Fitting an antibody to a plant NTF2 domain

A binder that covers polar side chains must make up for the water it displaces. This site, on an NTF2 domain-containing protein from flowering plants (Mesangiospermae), poses that problem across a largely helical surface where acids, histidines and amides mingle with hydrophobic groups.

Target sequence: MEEQVETVGKAFVDHYYHLFDNDRPSLTSLYQPMSMLSFEGQRLEGTENICNKLNQLPFGQCHHAISTIDAQPSSFPGGIMVFVSGSLQLPGQDYPLRFSQMFHLIPAAEGNFFIQNDIFRLNYG

Starting antibody Fv: VH: EVQLQQSGPELVKPGASVKVSCKASGYTFTSNIIYWVKQSHGKSLEWIGYIVLFNGLTSYNQKFKGKATLTVDKSSSTAFMHLNSLTSEDSAVYYCARQGPGLFEYLLYWGQGTSVTVSS VL: DIVLTQSPASLAVSLGQRATISCKASQSVLLSYLFFLNWYQQKPGQPPKLLIYAATNRASAIPARFSGSGSGTDFTLNIHPVQEEDAATYYCQQSYDVPKTFGGGTKLEIK

Backbone model:
Amino acid sequence: MEEQVETVGKAFVDHYYHLFDNDRPSLTSLYQPMSMLSFEGQRLEGTENICNKLNQLPFGQCHHAISTIDAQPSSFPGGIMVFVSGSLQLPGQDYPLRFSQMFHLIPAAEGNFFIQNDIFRLNYG
Amino acid sequence: EVQLQQSGPELVKPGASVKVSCKASGYTFTSNIIYWVKQSHGKSLEWIGYIVLFNGLTSYNQKFKGKATLTVDKSSSTAFMHLNSLTSEDSAVYYCARQGPGLFEYLLYWGQGTSVTVSS
Amino acid sequence: DIVLTQSPASLAVSLGQRATISCKASQSVLLSYLFFLNWYQQKPGQPPKLLIYAATNRASAIPARFSGSGSGTDFTLNIHPVQEEDAATYYCQQSYDVPKTFGGGTKLEIK
Repeated sequence: MEEQVETVGKAFVDHYYHLFDNDRPSLTSLYQPMSMLSFEGQRLEGTENICNKLNQLPFGQCHHAISTIDAQPSSFPGGIMVFVSGSLQLPGQDYPLRFSQMFHLIPAAEGNFFIQNDIFRLNYG
Repeated sequence: EVQLQQSGPELVKPGASVKVSCKASGYTFTSNIIYWVKQSHGKSLEWIGYIVLFNGLTSYNQKFKGKATLTVDKSSSTAFMHLNSLTSEDSAVYYCARQGPGLFEYLLYWGQGTSVTVSS
Repeated sequence: DIVLTQSPASLAVSLGQRATISCKASQSVLLSYLFFLNWYQQKPGQPPKLLIYAATNRASAIPARFSGSGSGTDFTLNIHPVQEEDAATYYCQQSYDVPKTFGGGTKLEIK
């Protein structure tokens, strides 16, 4: 149902950024060997490459403030497309950075989901 | 099938150290994180920390910083927990565990436990 | 740290009756619309076994006689009808924040 897709999408977004900001190494639990990340145009495939990239980012103890969340069912059975916009506050910076991020979530066992596709962009103007 | 095989029981003297191993096998759609949990006799479970198998990144419960050190041998898919400066308070069963894959965080796969007894 | 307080510490229940176990969190374990609270069963000499995740969802192969519910910071595990193999200690666990924490446990005995 449409409401379940939006509910799962919102819960995923809140969980993802909670982990990113407070427990970044644990993000590895959300990716699989077939997962793909495009980070500012750099394409990475697989849990190890993606999580090493995310943990090596020079973000320090950052904070994601979410402005919008859109969720739709994808053409993959049970799949959910999620689009996020918001701001990213880095330590020692006076002004937050604007960002957009897309996730394609695929059903897993026990009613769970993993990230099939992940696209992150900083928004400049 | 996912399995976690822990090393056998340890009887040690106060002030000594012990190293507990946890070998992971049977990978499918599971997390690459090994969690460590302490259970003192007749008491509840305490989360010690975790280690990521492929890069060795760790997170510790502050209570166990300085007491426990987590390491990994990636080539053998084996995680290790080193406990130093043992006291009777460290006598417990220690479990390693793995999270199920995905959004919900629950410990699905557990090792059989390693009993550590500190006696003088 | 989020403290989970279980009650009762122990209970004895006749075969076929209902066992009700409470877990109270010292702060919300809600993220969006999902509660990050899990329930485990532990029999003597065995590791814990996952029963319920996200407050209400049964893990694979867990019988329907186990059910979870919750509101706010108060969560409940129900076992009905209680069977002989249900004699064990039950733990709630929150995965909302680090350090992850467990309740004190509730020992269920069959009388």

Residues are numbered sequentially along each chain, without an antibody numbering scheme. Every structure and outcome here is a computed view of the interface, with no laboratory measurement behind it.

1. What does heavy-chain p.Leu108Lys do in CDR-H3, where the leucine has no steady target contact? It is predicted to be neutral and is not kept. Lysine forms a salt bridge with target Glu110, but heavy-chain Tyr106 loses its hydrogen bond to target Asn112, perhaps cancelling the gain.

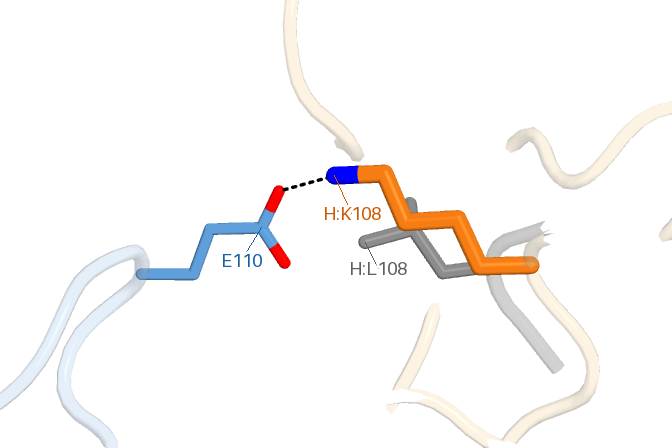
Heavy-chain p.Leu108Lys near target Glu110, with the old side chain gray, the new one orange and target residues blue. Dashes in these pictures mark polar contacts in a single prediction; the discussion ignores those that don't recur across predictions.

2. How does light-chain p.Asp97Gly fare, given that this CDR-L3 aspartate only grazes target His18? The modelled interface holds level, and the running best stays. Glycine makes no steady contact, suggesting that the acid contributes little.

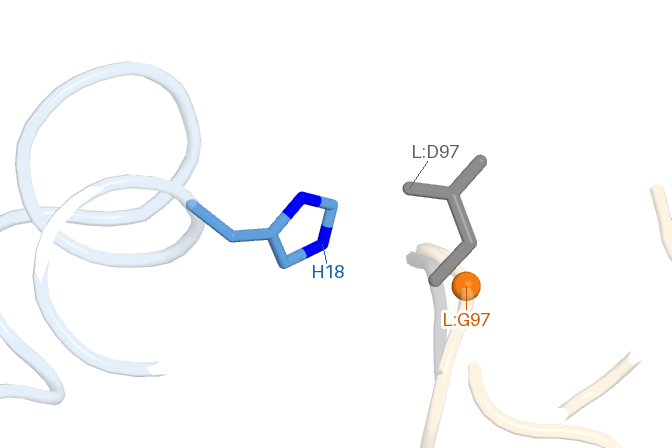
Light-chain p.Asp97Gly near target His18.

3. What follows from heavy-chain p.Phe29Ser with light-chain p.Phe36Glu, when these CDR-H1 and CDR-L1 rings rest on target Gln32 and Met34, and on target His15, respectively? The pair is predicted to be neutral and is set aside. Serine hardly reaches Gln32, while glutamate hydrogen-bonds to His15, possibly offsetting the lost packing.

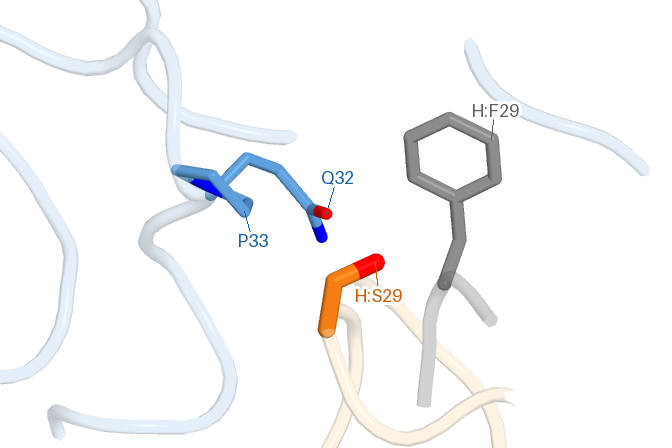
Heavy-chain p.Phe29Ser near target Gln32 and Pro33, with the old binder laid onto the new pose.

4. What happens with heavy-chain p.Phe104Tyr, whose CDR-H3 phenylalanine lies against target Gly111 and Asn112 and bonds to the latter through its backbone? The modelled interaction is about as strong, so phenylalanine stays. Tyrosine repeats those contacts, its hydroxyl apparently adding nothing.

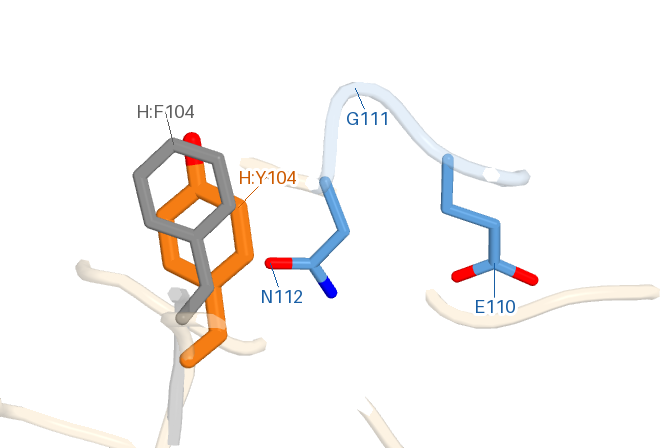
Heavy-chain p.Phe104Tyr beside target Glu110, Gly111 and Asn112.

5. How does the site take heavy-chain p.Phe54Arg, replacing a CDR-H2 ring set against target Thr28, Thr47, Glu48 and Cys51? The modelled interface deteriorates sharply, and the edit is rejected. The complex cannot be placed with confidence, so new contacts are unknown. A flexible cation probably cannot replace the ring's nonpolar packing, even with Glu48 nearby.

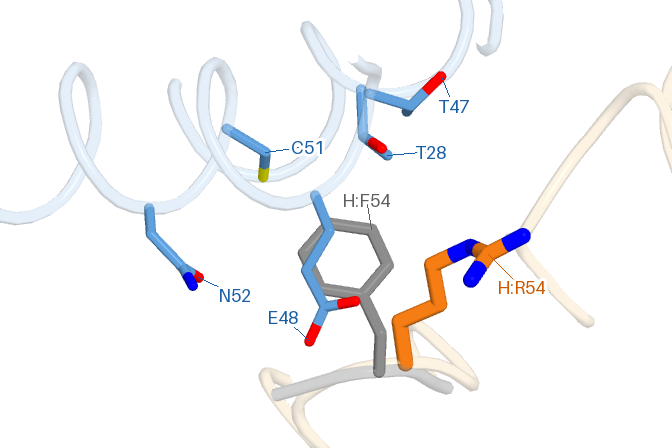
Heavy-chain p.Phe54Arg with target Thr28, Thr47, Glu48, Cys51 and Asn52.

6. What comes of heavy-chain p.Leu103Met with light-chain p.Tyr33Ser? The CDR-H3 leucine contacts target Phe12 and His15, with backbone bonds to His15, Asn112 and Phe113; the CDR-L1 tyrosine leans on target Thr7. The modelled interface improves, and both edits enter the running best. Methionine keeps the backbone bonds and packs against target Ala11, Phe12 and Phe113, while serine scarcely meets Thr7. A flexible chain may suit this hydrophobic recess, though neither edit is tested alone.

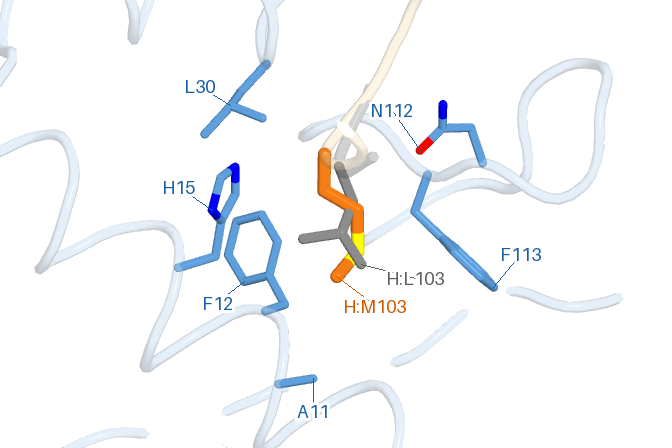
Heavy-chain p.Leu103Met among target Ala11, Phe12, His15, Leu30, Asn112 and Phe113.

7. What does heavy-chain p.Gly100Arg do at a CDR-H3 position with no steady contact? The modelled interaction gets much stronger, and the edit is carried forward. Arginine forms a salt bridge with target Glu110. Heavy-chain Asn32 gains a hydrogen bond to target Thr28 and light-chain Val98 reaches target Asp23, although bonds elsewhere to target Glu110, Asn112 and Phe113 lapse. Both charge pairing and a resettled interface may contribute.

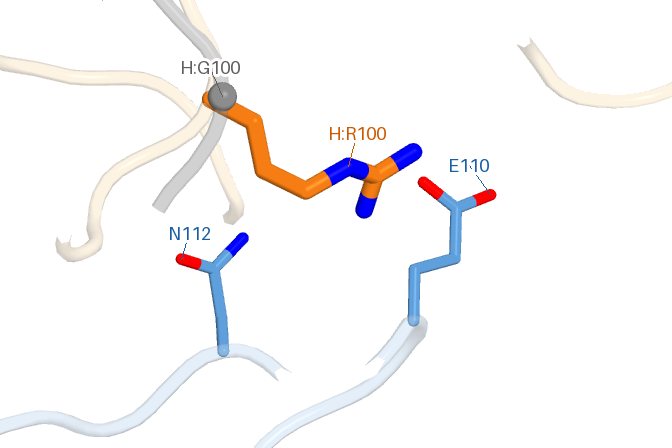
Heavy-chain p.Gly100Arg near target Glu110 and Asn112.

8. How do heavy-chain p.Glu105Ile and light-chain p.Val98Leu fare, when the CDR-H3 glutamate packs and hydrogen-bonds with target His15 and the CDR-L3 valine touches target Asp23? Together they are predicted to be neutral, leaving the running best unchanged. Both new residues keep the packing. The His15 bond goes, perhaps balanced by one between heavy-chain Tyr50 and target Ser26.

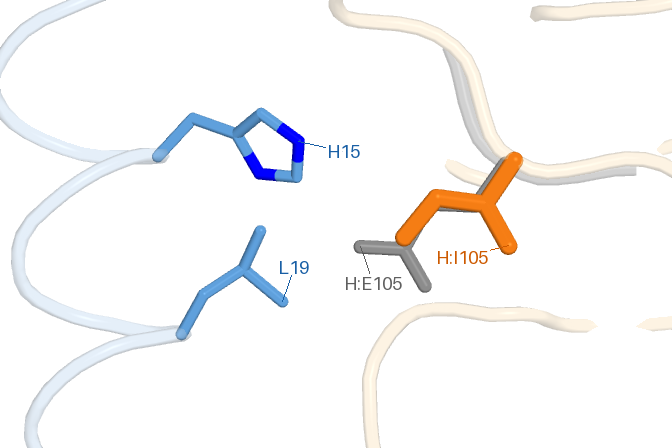
Heavy-chain p.Glu105Ile near target His15 and Leu19.

9. What results from heavy-chain p.Leu57Ile and p.Pro101Gly with light-chain p.Phe36Tyr and p.Val98Leu? The CDR-H2 leucine contacts target Pro25 and Asn55, the CDR-H3 proline skims Ser29 and Asn112, the phenylalanine covers His15, and the valine meets Asp23. The set is predicted to be beneficial and joins the running best. Isoleucine and the new leucine retain the old contacts, glycine's backbone bonds to Asn112, and tyrosine both packs and hydrogen-bonds with His15. These bonds may help, but credit cannot be divided. Heavy-chain Glu105 loses its His15 bond and Arg100 its salt bridge, so that bridge seems dispensable here.

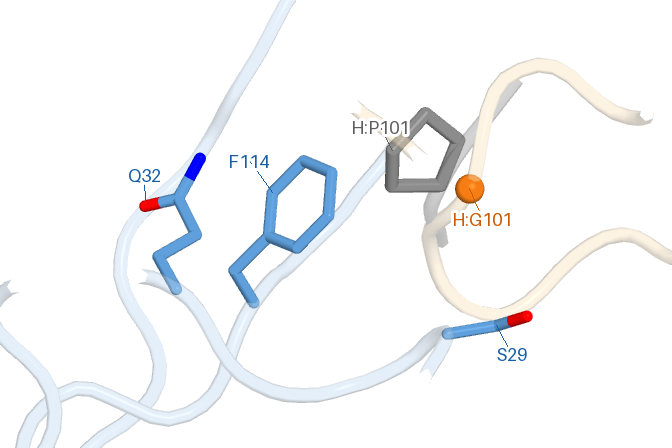
Heavy-chain p.Pro101Gly near target Ser29, Gln32 and Phe114.

10. What about light-chain p.Ser33Gly, where the serine merely brushes target Thr7 and Ala11? The modelled interface is essentially unchanged, and serine stays. Glycine has no steady contact, consistent with a peripheral position.

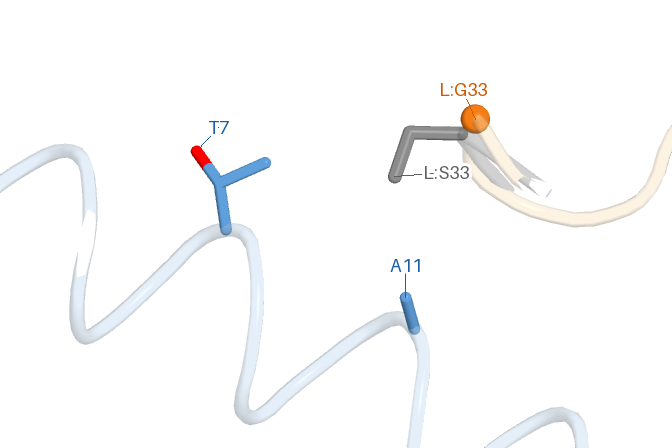
Light-chain p.Ser33Gly near target Thr7 and Ala11.

11. How do heavy-chain p.Tyr35His, p.Ile57Tyr and p.Gly101Ile combine with light-chain p.Ser32Phe? In order, the old residues graze target Ser26, contact Pro25 and Asn55, bond to Asn112, and pack and hydrogen-bond with Asp14. The modelled interaction gets far weaker, and all are dropped. Histidine makes no steady contact, tyrosine loses Asn55, isoleucine keeps the backbone bond, and phenylalanine covers Asp14 without bonding to it. Heavy-chain Phe54 and Asn55 also lose hold of target Asn52. A covered acid and a loosened CDR-H2 are both plausible causes.

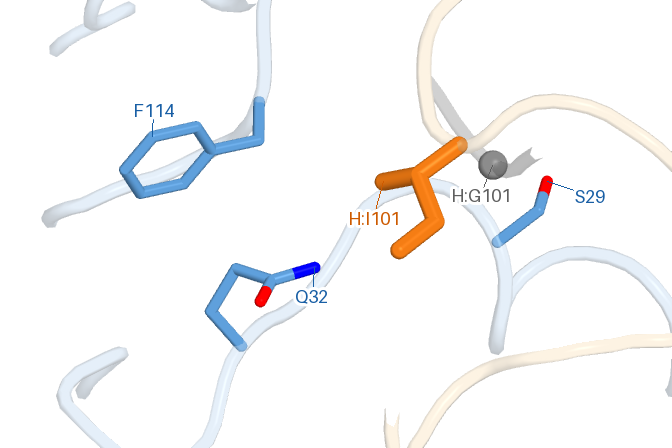
Heavy-chain p.Gly101Ile near target Ser29, Gln32 and Phe114.

12. What does light-chain p.Tyr53Arg do, where the framework tyrosine hydrogen-bonds to the backbone of target Glu110? The prediction is neutral, and the edit is not adopted. Arginine makes the same bond without a salt bridge, so either donor seems to serve.

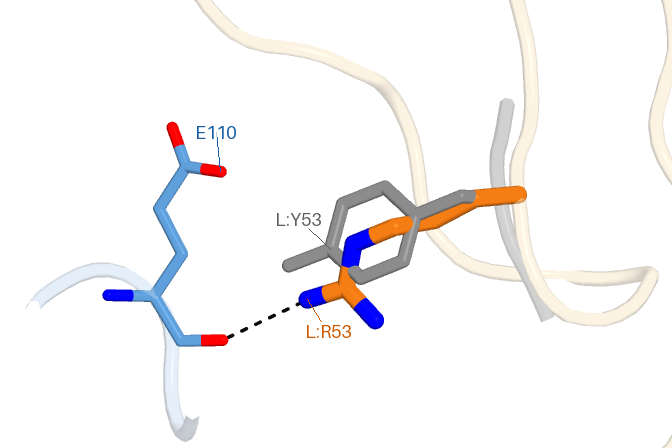
Light-chain p.Tyr53Arg beside target Glu110.

13. What follows from heavy-chain p.Gly101Asp and p.Tyr106Phe with light-chain p.Tyr96Trp and p.Leu98Val? The old residues respectively bond to target Asn112, skim Glu110, hold His18 by packing and a backbone bond, and contact Asp23. The modelled interface deteriorates, so the running best stands. Aspartate keeps the backbone bond, meets target Ser29 and hydrogen-bonds to Gln32; tryptophan preserves the His18 contacts; phenylalanine and valine make little or no contact. Partly burying a charge may be costly, but no edit is isolated.

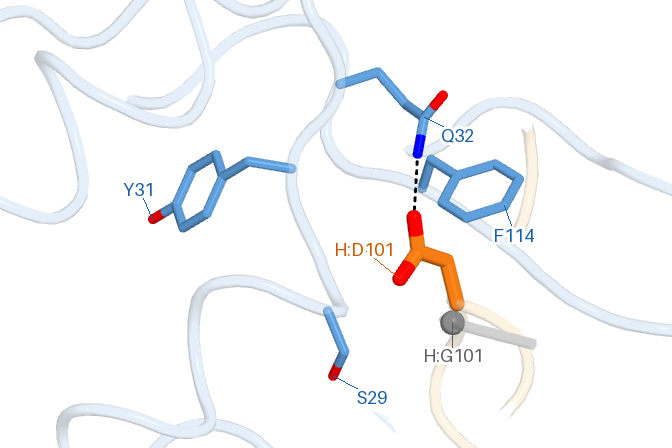
Heavy-chain p.Gly101Asp near target Ser29, Tyr31, Gln32 and Phe114.

14. What comes of heavy-chain p.Tyr35Arg, p.Asn55Thr, p.Gly102Ala and p.Phe104Tyr? The old residues in turn brush target Ser26, hydrogen-bond to Asn52, pair backbones with Ser29, and lie against Asn112. The combination is predicted to be strongly deleterious and is discarded. Arginine still only brushes Ser26, and threonine loses the Asn52 bond. Alanine trades Ser29 for target His15 and Leu30, while tyrosine adds Gly111 packing and a backbone bond to Asn112. Since that tyrosine is neutral alone in trial 4, the other edits are likelier causes.

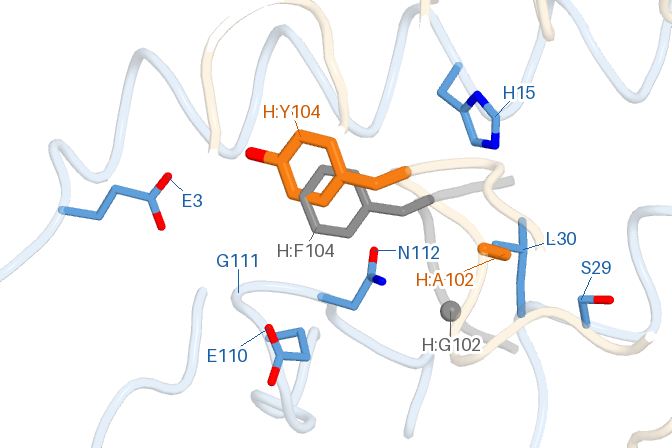
Heavy-chain p.Gly102Ala and p.Phe104Tyr with target Glu3, His15, Ser29, Leu30, Glu110, Gly111 and Asn112.

15. How does heavy-chain p.Gly102Tyr fare alone, replacing the CDR-H3 glycine that pairs backbones with target Ser29? The modelled interaction gets weaker, and glycine stays. Tyrosine packs widely, including against target Leu30, Phe113 and Phe114, and bonds to Gln32 and Asn112. Yet the Ser29 bond disappears, as with alanine, and heavy-chain Met103 leaves Phe113. A side chain here probably displaces the loop.

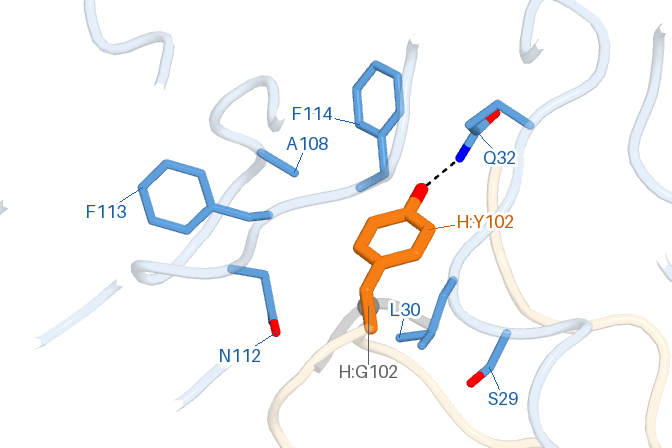
Heavy-chain p.Gly102Tyr among target Ser29, Leu30, Gln32, Ala108, Asn112, Phe113 and Phe114.

16. What happens with heavy-chain p.Ile33Tyr, p.Phe54Tyr, p.Gly101Ser and p.Phe104Ser? The CDR-H1 isoleucine contacts target Ser26 and Thr28, Phe54 covers Thr28, Glu48, Cys51 and Asn52, and the other two engage Asn112. The modelled interface deteriorates greatly, and none is kept. Tyr33 and Ser101 preserve the old contacts, but Tyr54 gives up Cys51 and Asn52 while bonding to Thr28, and Ser104 hardly reaches Asn112. Lost aromatic packing at either position could be responsible.

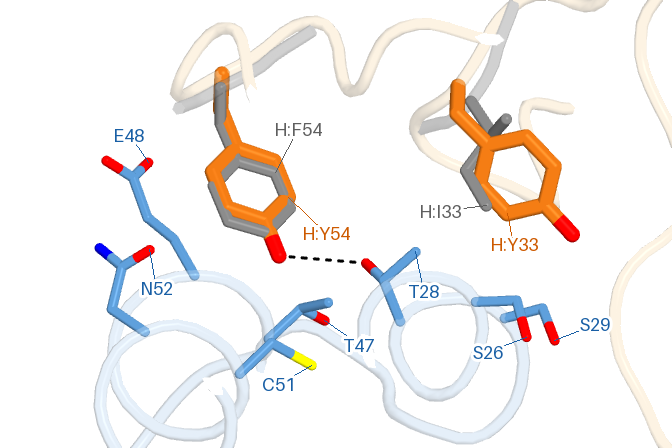
Heavy-chain p.Phe54Tyr and p.Ile33Tyr with target Ser26, Thr28, Ser29, Thr47, Glu48, Cys51 and Asn52.

17. What results from heavy-chain p.Gln99Glu and p.Met103Phe with light-chain p.Arg58Leu and p.Tyr96Leu? Glutamine hydrogen-bonds to target Ser29, methionine occupies the recess at Phe12, the CDR-L2 arginine has no steady contact, and tyrosine holds His18. The set is predicted to be neutral and is not taken up. Glutamate loses the Ser29 bond, phenylalanine packs against target Ala11, Phe12 and His15, Leu58 stays clear, and Leu96 keeps His18. Heavy-chain Arg100 regains its salt bridge, so gains and losses may balance.

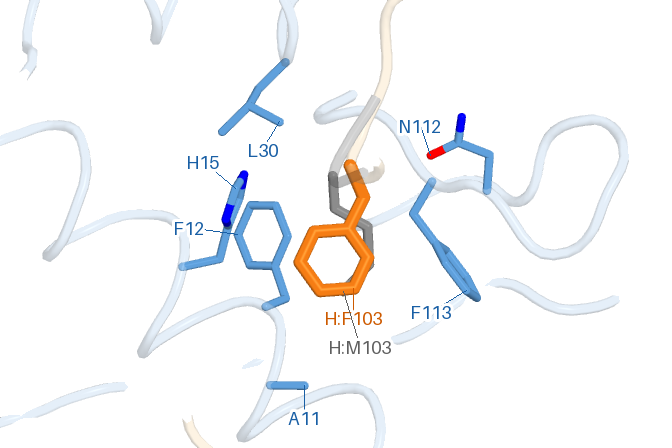
Heavy-chain p.Met103Phe among target Ala11, Phe12, His15, Leu30, Asn112 and Phe113.

The overall best comes from trial 9, with a confidently modelled interface predicted to be far better than the starting one. It carries heavy-chain p.Leu57Ile, p.Gly100Arg, p.Pro101Gly and p.Leu103Met, and light-chain p.Tyr33Ser, p.Phe36Tyr and p.Val98Leu.

Its sequence: VH: EVQLQQSGPELVKPGASVKVSCKASGYTFTSNIIYWVKQSHGKSLEWIGYIVLFNGITSYNQKFKGKATLTVDKSSSTAFMHLNSLTSEDSAVYYCARQRGGMFEYLLYWGQGTSVTVSS VL: DIVLTQSPASLAVSLGQRATISCKASQSVLLSSLFYLNWYQQKPGQPPKLLIYAATNRASAIPARFSGSGSGTDFTLNIHPVQEEDAATYYCQQSYDLPKTFGGGTKLEIK

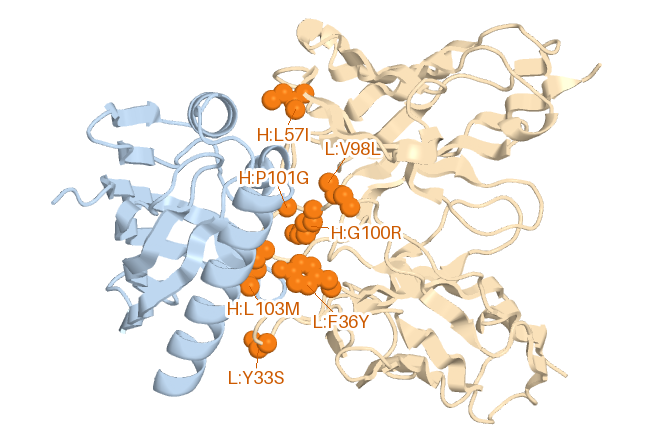
The whole final complex, with the target pale blue, the binder pale orange and side chains differing from the start as orange spheres.

The predictions favor a binder anchored by heavy-chain Phe54 against target Thr28, Glu48 and Cys51, and by a hydrophobic heavy-chain residue 103, such as methionine, beside target Phe12. Among single edits, they most clearly favor heavy-chain Arg100, although its bridge to target Glu110 comes and goes. Heavy-chain Gly102 allows backbone pairing with target Ser29, and an aromatic residue 104 covers target Asn112. With less certainty, they favor heavy-chain Gly101 and hydrogen-bonding side chains at heavy-chain 55 and light-chain 32 and 36, facing target Asn52, Asp14 and His15 respectively. They argue against arginine at heavy-chain 54 and bulk at heavy-chain 102, where extra contacts appear not to repay a disturbed backbone fit.